# Side-chain swaps in a nanobody against a DUF4258 domain-containing protein

The surface this nanobody covers on its target, a DUF4258 domain-containing protein from Nitrospirota, is mostly a short helix on which hydrophobic side chains lie among charged and polar ones. All structures and binding outcomes here come from computational prediction, not measurement.

Target sequence: MKPIRFSDHAKLQMVLRGAKEEEVTITIRSGKWEAAKMGKLQTKHQFDFNKASLTNKIFYKYKTIEPVFADESNEIVVVTVKVYYSNEEVKL

Starting nanobody: QVQLVESGGGLVQAGGSLRLSCAASGRTSSIYVMGWFRQAPGKEREIVGAINLSSGNTYYADSVRGRVTISRDYAQNTVYLQMNSLKPEDTAVYYCAAAGATYTSNGTPNATKLYWGQGTQVTVSS

Structure prediction before any mutation:
Amino acid sequence: MKPIRFSDHAKLQMVLRGAKEEEVTITIRSGKWEAAKMGKLQTKHQFDFNKASLTNKIFYKYKTIEPVFADESNEIVVVTVKVYYSNEEVKL
Amino acid sequence: QVQLVESGGGLVQAGGSLRLSCAASGRTSSIYVMGWFRQAPGKEREIVGAINLSSGNTYYADSVRGRVTISRDYAQNTVYLQMNSLKPEDTAVYYCAAAGATYTSNGTPNATKLYWGQGTQVTVSS
């Protein structure tokens, strides 16, 4: 299984947006990979959340993790992570 | 175009406290976030925490939550990392980092380059 490395930019964005490394890892390993901009890849996974968001303190049922990453020969490199909070299920 | 200079590192006993400083200079008006990373020998660099410079909100990694505080001095473009209850596991080179204010139209800063300081050593003796 190819190791996953987080760029420092991704680590900074993750703490600002409320994404954990384990959530990103689950998302990359379980998701269907799709093309992203600049030759990168992306995928997404919706998690149960059921708490107040760090950013606006509003309660949300769901948190969706959408990493943008590069599939390199020896490792997967996470470039950034998008995070969405919602009370409705995201279409898979 | 942005220079970051860390200071305040050193040797401290376990259970002690230390305050690191990061002074920013240059084109600082474009910076929207400043943060702290650390790298212990043989380990990957890890985030410690960050401050959003527009809102003043602070964010912390779970590994340090409750033991560190990030604050800033608006007059001097300086961000601080106050570390308390230090443990030998906190021994690392601590780096200040900053990111520019450019958001994409979807609100995600993609490919934004980080500015880095040169690092300051923190050593916690047991």

Numbering runs sequentially along each chain, not by an antibody scheme. At the start, binder framework residues F37, I47 and W116 together cover target D8, K11 and L12, and binder R45 forms a salt bridge with D8. From the binder's variable loops (CDRs), V33 meets target L12, A50 and Y59 meet target V15, and CDR3 reaches target D8, H9, L12 and R17.

Each mutant is built on, and compared with, the best design so far, called the template.

## L114→F

How would binding shift if the binder took on L114→F in CDR3?

Result: It is predicted to weaken, so the template stays. Binder L114 rests against target D8, H9 and L12, whereas the mutant cannot be placed reliably. A rigid aromatic ring may be too bulky here.

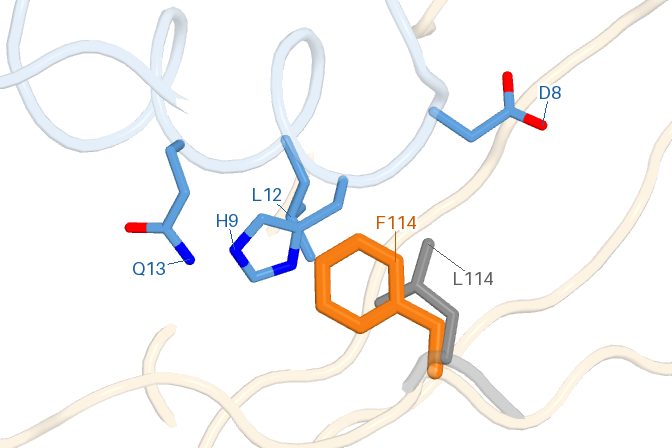
L114→F on the template's pose, with the old side chain gray, the new one orange and target D8, H9, L12 and Q13 blue. Dashes in these pictures mark polar contacts in a single prediction; the text counts only contacts that most of the models share.

## Y32→H and N52→S

Is the mutant with Y32→H in CDR1 and N52→S in CDR2 a better binder than the template?

Result: Yes, it is predicted to be better, and both swaps carry forward. Neither position holds a steady target contact before or after, so the effect may be indirect. Elsewhere, binder E44 gains a salt bridge with target K11, and binder A111 settles against target L12. Binder F37 leaves L12, and binder T112 loses its backbone hydrogen bond to target H9.

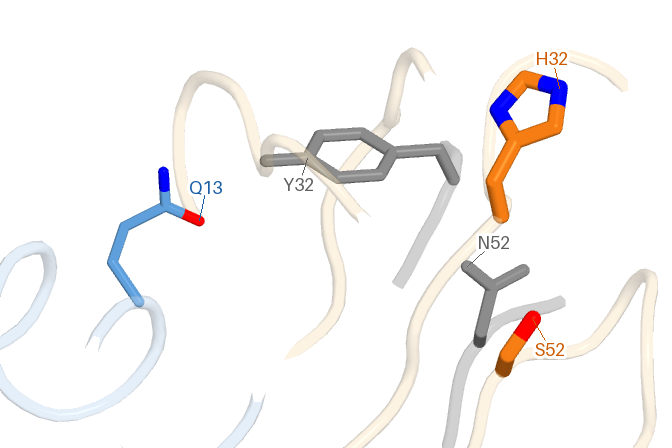
Y32→H and N52→S, shown with target Q13.

## Y59→S and L114→H

What is the verdict on Y59→S in CDR2 with L114→H in CDR3: tighter, looser or the same?

Result: Far looser, by prediction, and neither swap is kept. In the template, binder Y59 lies on target V15 and L16, and binder L114 on target D8. The mutant has no dependable pose. Both swaps give up nonpolar surface, and either could be responsible.

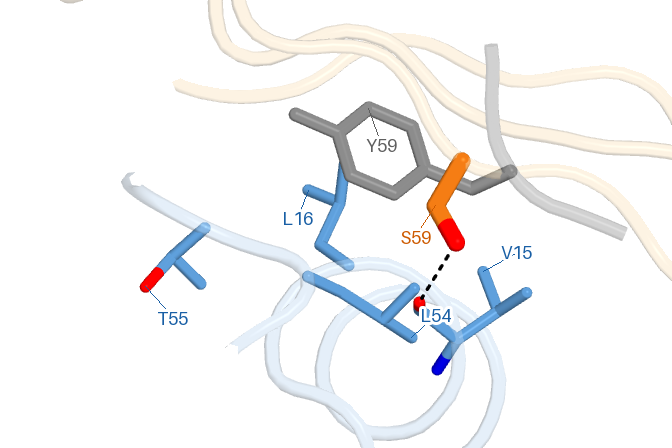
Y59→S, shown with target V15, L16, L54 and T55.

## H32→Y

Does H32→Y in CDR1 compromise binding relative to the template?

Result: Yes, predicted binding suffers greatly, so H32 stays. This lone swap shows that histidine matters at binder position 32, at least alongside S52. The contacts do not explain why: H32 has no steady target partner, yet with tyrosine no convincing complex emerges.

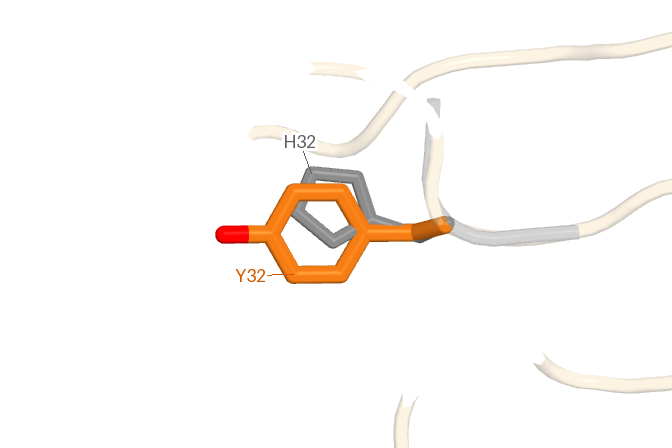
H32→Y on the template's pose, with no target residue close enough to draw.

## Y59→L and A111→L

How would binding shift with Y59→L in CDR2 and A111→L in CDR3?

Result: It is expected to weaken, and the template stands. Binder Y59 lies on target V15 and L16, while L59 meets K11, M14 and V15 in a shifted pose. Binder A111 touches target L12 and makes backbone hydrogen bonds to H9 and Q13. L111 presses against those residues and L16, but without the bonds.

Binder V33, F37 and A50 gain hydrophobic contacts, while target K11 loses its links to binder F37, E44 and R45. The added packing may not repay the lost polar bonds.

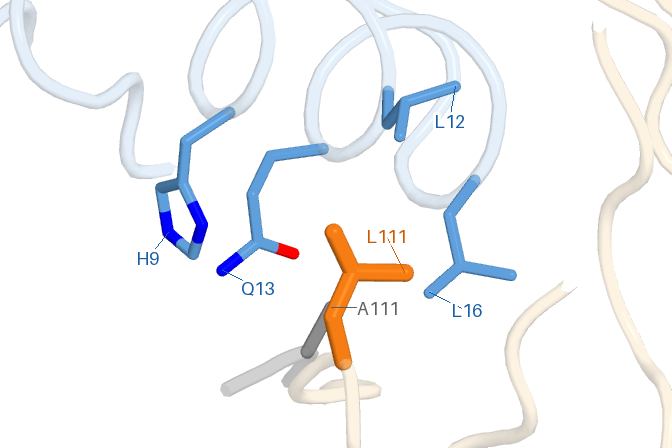
A111→L, shown with target H9, L12, Q13 and L16.

## N57→D, Y59→G and L114→E

Do N57→D and Y59→G in CDR2, with L114→E in CDR3, make a better binder than the template?

Result: Yes, the prediction is better, and this mutant becomes the template. Binder N57 has no steady contact, whereas D57 grazes target L16 and T55. Binder G59 only brushes target V15 and L16, where tyrosine lay firmly. Binder E114 keeps leucine's contact with target D8, adds H9 and hydrogen-bonds to the backbone of both, though it sits near D8's like charge.

The pose shifts, bringing binder F37 onto target L12 and binder A50 onto L12 and L16, while binder E44, R45 and I47 lose contacts with target K11. Removing the tyrosine ring may let the helix sit differently, but this mutant alone cannot assign credit.

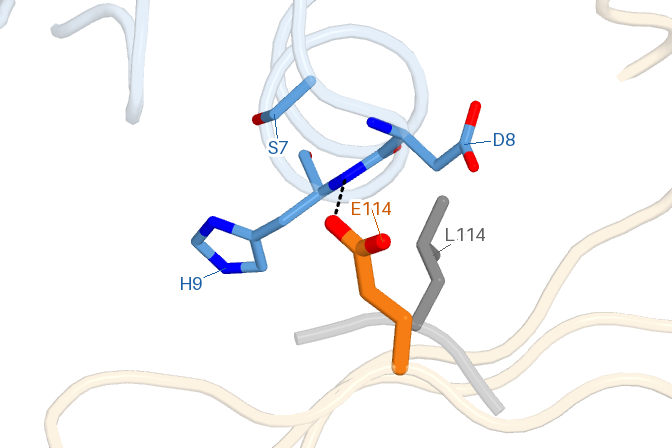
L114→E with target S7, D8 and H9, the earlier binder laid onto the mutant's pose.

## H32→Y and G59→W

Is binding tighter, looser or the same with H32→Y in CDR1 and G59→W in CDR2?

Result: Much looser, as modelled, so both are dropped. In this template, binder H32 hydrogen-bonds to target H9, and binder G59 skims target V15 and L16. The mutant finds no reliable placement. Losing that bond or crowding the helix with tryptophan could each account for it.

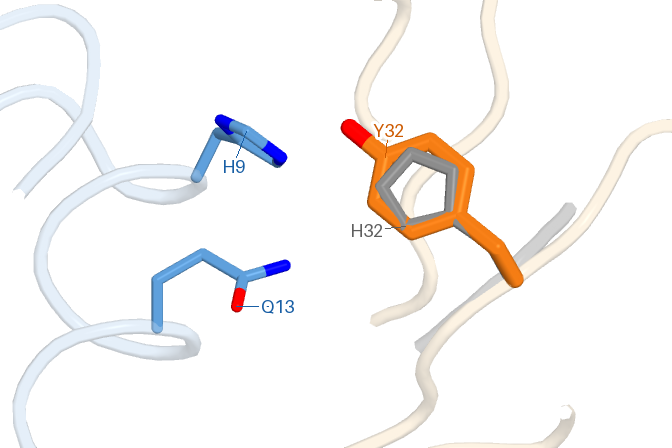
H32→Y on the template's pose, with target H9 and Q13.

## G35→S, S52→E and E114→R

Does combining G35→S, S52→E and E114→R, one in each CDR, compromise binding?

Result: Yes, severely in the prediction, and none is kept. Binder G35 and S52 lightly touch target L12 and L16 respectively, and binder E114 bonds to the target backbone at D8 and H9. The mutant's pose is uncertain. Larger polar groups beside the target's leucines may be costly, and arginine cannot accept hydrogen bonds as glutamate does.

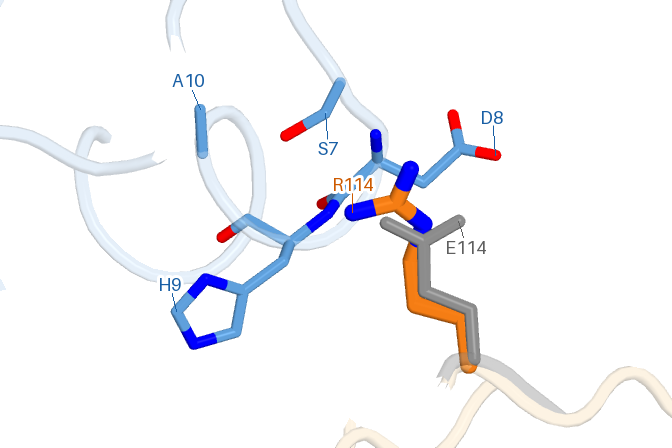
E114→R on the template's pose, with target S7, D8, H9 and A10.

## M34→L, G35→L and T112→W

How would binding respond to M34→L and G35→L in CDR1, plus T112→W in CDR3?

Result: It is predicted to weaken sharply, leaving the template unchanged. Binder M34 and G35 just reach target L12, and binder T112 rests on target H9. No trustworthy pose emerges after the swaps. Added bulk at 35 or 112 is a plausible cause, though no swap is tested alone.

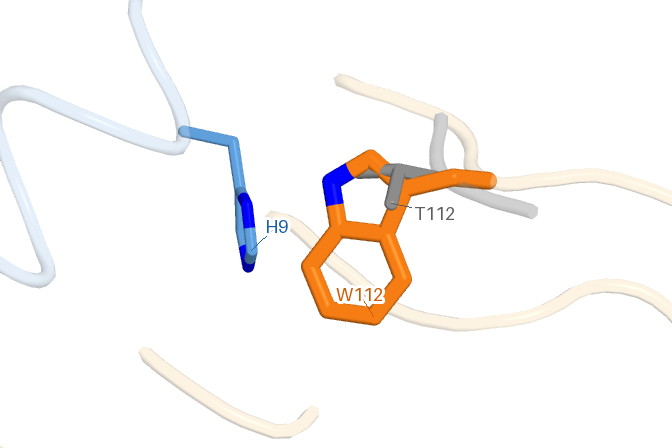
T112→W on the template's pose, with target H9.

## G59→S and T112→S

Is the version with G59→S in CDR2 and T112→S in CDR3 the better binder?

Result: No, it is computed to be far poorer and is set aside. Binder G59 sits lightly by target V15 and L16, and binder T112 against target H9, but the mutant's contacts cannot be read with confidence. Serine adds a hydroxyl near a hydrophobic patch at 59 and removes a methyl group at 112. Either small change might matter.

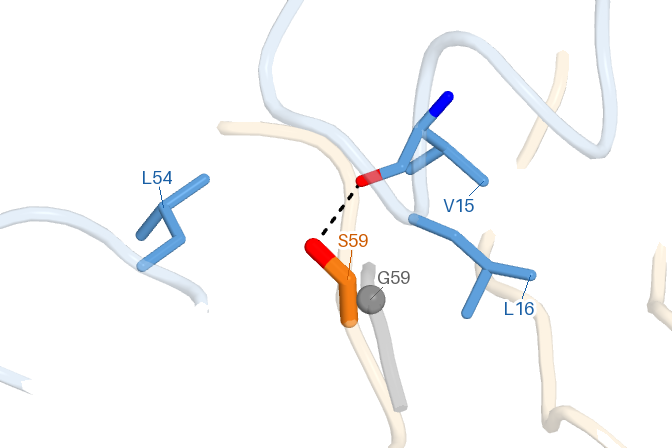
G59→S, shown with target V15, L16 and L54.

## E114→L

What is the verdict on E114→L in CDR3: tighter, looser or the same?

Result: Tighter, by prediction, and L114 enters the template. Leucine keeps the contact with target D8 but gives up glutamate's backbone hydrogen bonds and its contact with H9. Binder V33 gains target L16 and binder I47 regains target K11, while binder A99 loses H9.

Removing a negative charge beside D8 plausibly outweighs the lost bonds. The earlier gain from N57→D, Y59→G and L114→E therefore appears to come from the CDR2 swaps.

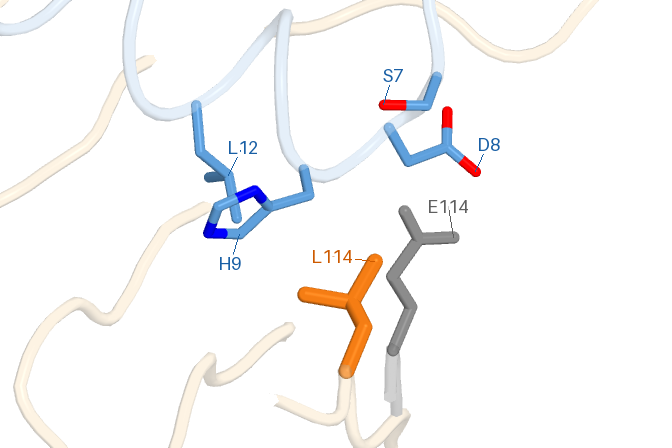
E114→L, shown with target S7, D8, H9 and L12.

## D57→L and L114→D

Do D57→L in CDR2 and L114→D in CDR3 compromise binding?

Result: Yes, modelled binding is weaker, and the template holds. Binder L57 leans on target T55, where D57 only grazes T55 and L16. Binder D114 trades leucine's contact with target D8 for a hydrogen bond to H9. An acid near D8 may be the problem, although position 57 could contribute.

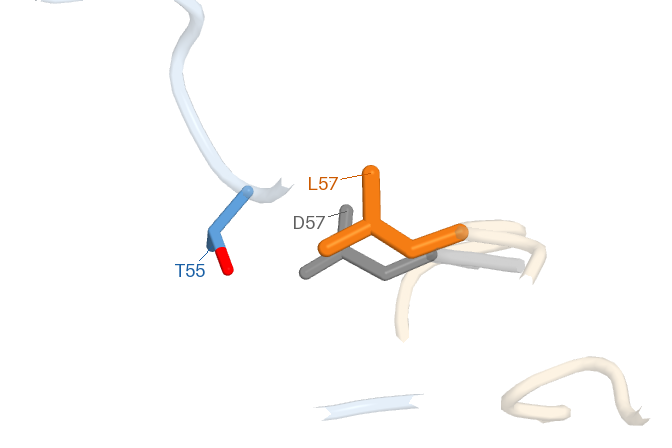
D57→L, shown with target T55.

## D57→Y and L114→D

How would binding shift if the binder took on D57→Y with L114→D?

Result: It is predicted to weaken, so neither carries forward. Binder Y57 turns a glancing contact with target T55 into a firm one. Binder D114 leaves target D8 and sits against H9, hydrogen-bonding to its backbone and side chain. Because this mutant and the previous one share D114, suspicion falls there, but both also lose D57.

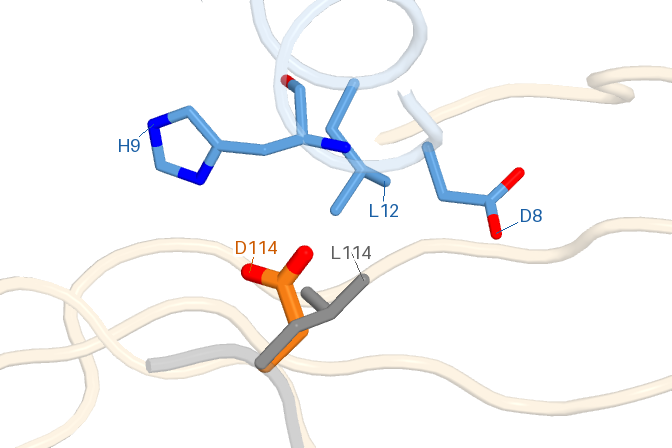
L114→D, shown with target D8, H9 and L12.

## G59→Y

Does G59→Y in CDR2 make a better binder than the template?

Result: No, it is predicted to be much poorer, and G59 stays. Where glycine brushes target V15 and L16, tyrosine lies on V15 and hydrogen-bonds to target E21, with the binder in a different pose. This lone swap supports glycine at 59, probably because the template's pose leaves little room for a ring.

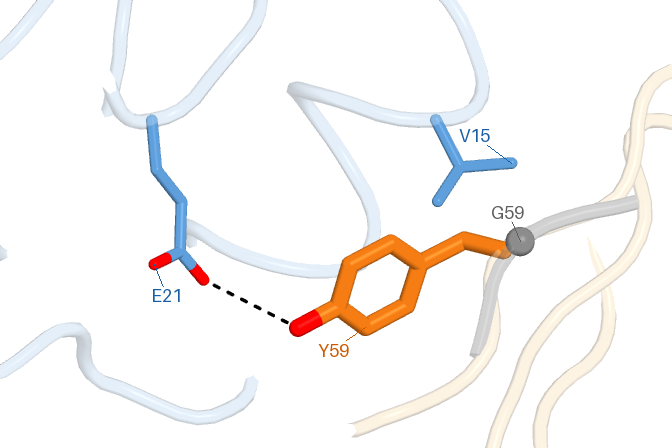
G59→Y with target V15 and E21, the earlier binder laid onto the mutant's pose.

## A50→R

Is binding tighter, looser or unchanged with A50→R in CDR2?

Result: Far looser, as computed, so A50 remains. Its methyl group rests against target L16, whereas the arginine mutant has no credible pose. A long, charged side chain probably fits poorly against this hydrophobic face.

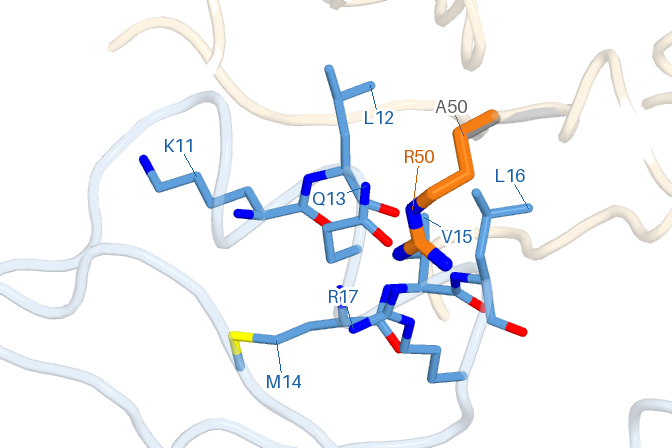
A50→R on the template's pose, with target residues K11 through R17.

## G35→L and T58→V

Do G35→L in CDR1 and T58→V in CDR2 compromise binding?

Result: Yes, the predicted loss is large, and neither is kept. Binder G35 and T58 make only faint contact with target L12 and L16 respectively, and the mutant cannot be positioned confidently. Valine is about the size of threonine, so crowding at 35 seems the likelier cause, although the lost hydroxyl at 58 could matter.

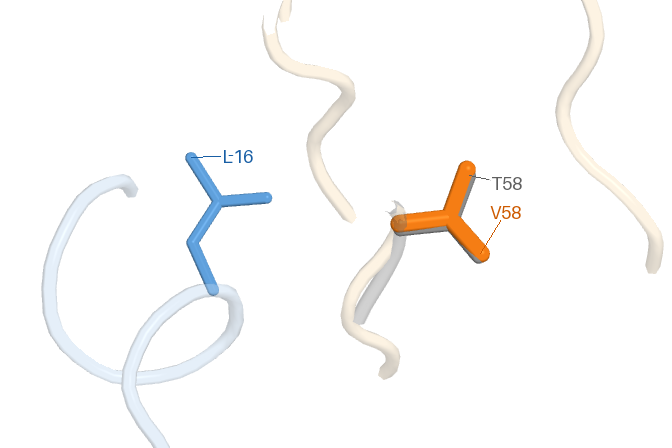
T58→V on the template's pose, with target L16.

## The best design and what the target wants

The best design is the template left by E114→L. It differs from the start by Y32→H, N52→S, N57→D and Y59→G and is predicted to bind far better, with moderate confidence in the modelled interface.

Final sequence: QVQLVESGGGLVQAGGSLRLSCAASGRTSSIHVMGWFRQAPGKEREIVGAISLSSGDTGYADSVRGRVTISRDYAQNTVYLQMNSLKPEDTAVYYCAAAGATYTSNGTPNATKLYWGQGTQVTVSS

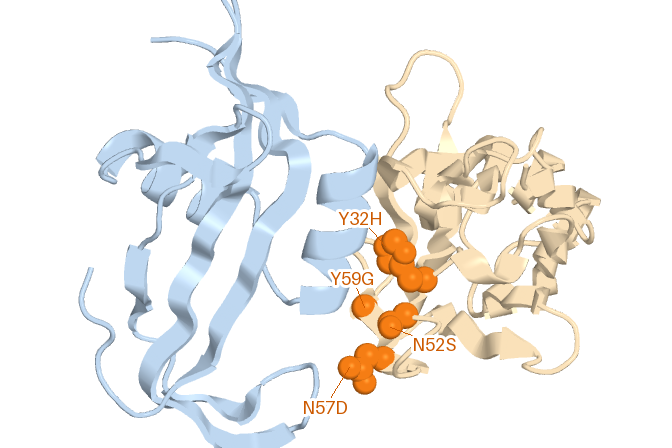
The whole final complex, with the target pale blue, the binder pale orange and side chains that differ from the start as orange spheres.

The predictions favor a hydrophobic cradle for the target helix. Binder V33, F37, I47 and A50 together cover target K11, L12, V15 and L16. Binder F37, L114 and W116 surround target D8, and binder T112 rests on target H9. Salt bridges flank this patch, from binder R45 to target D8 and from binder D62 to target K20.

On the binder, single swaps favor histidine over tyrosine at 32, alanine over arginine at 50, glycine over tyrosine at 59, and leucine over phenylalanine or glutamate at 114. Support for G35, S52, D57, A111 and T112 is weaker, since it comes only from combined swaps.

The predictions argue against bulk at binder positions 50 and 59, probably against any side chain at 35, and against an acid at 114 beside target D8, even when it adds hydrogen bonds. Leaving the helix room to sit against the binder appears to matter more than adding contacts.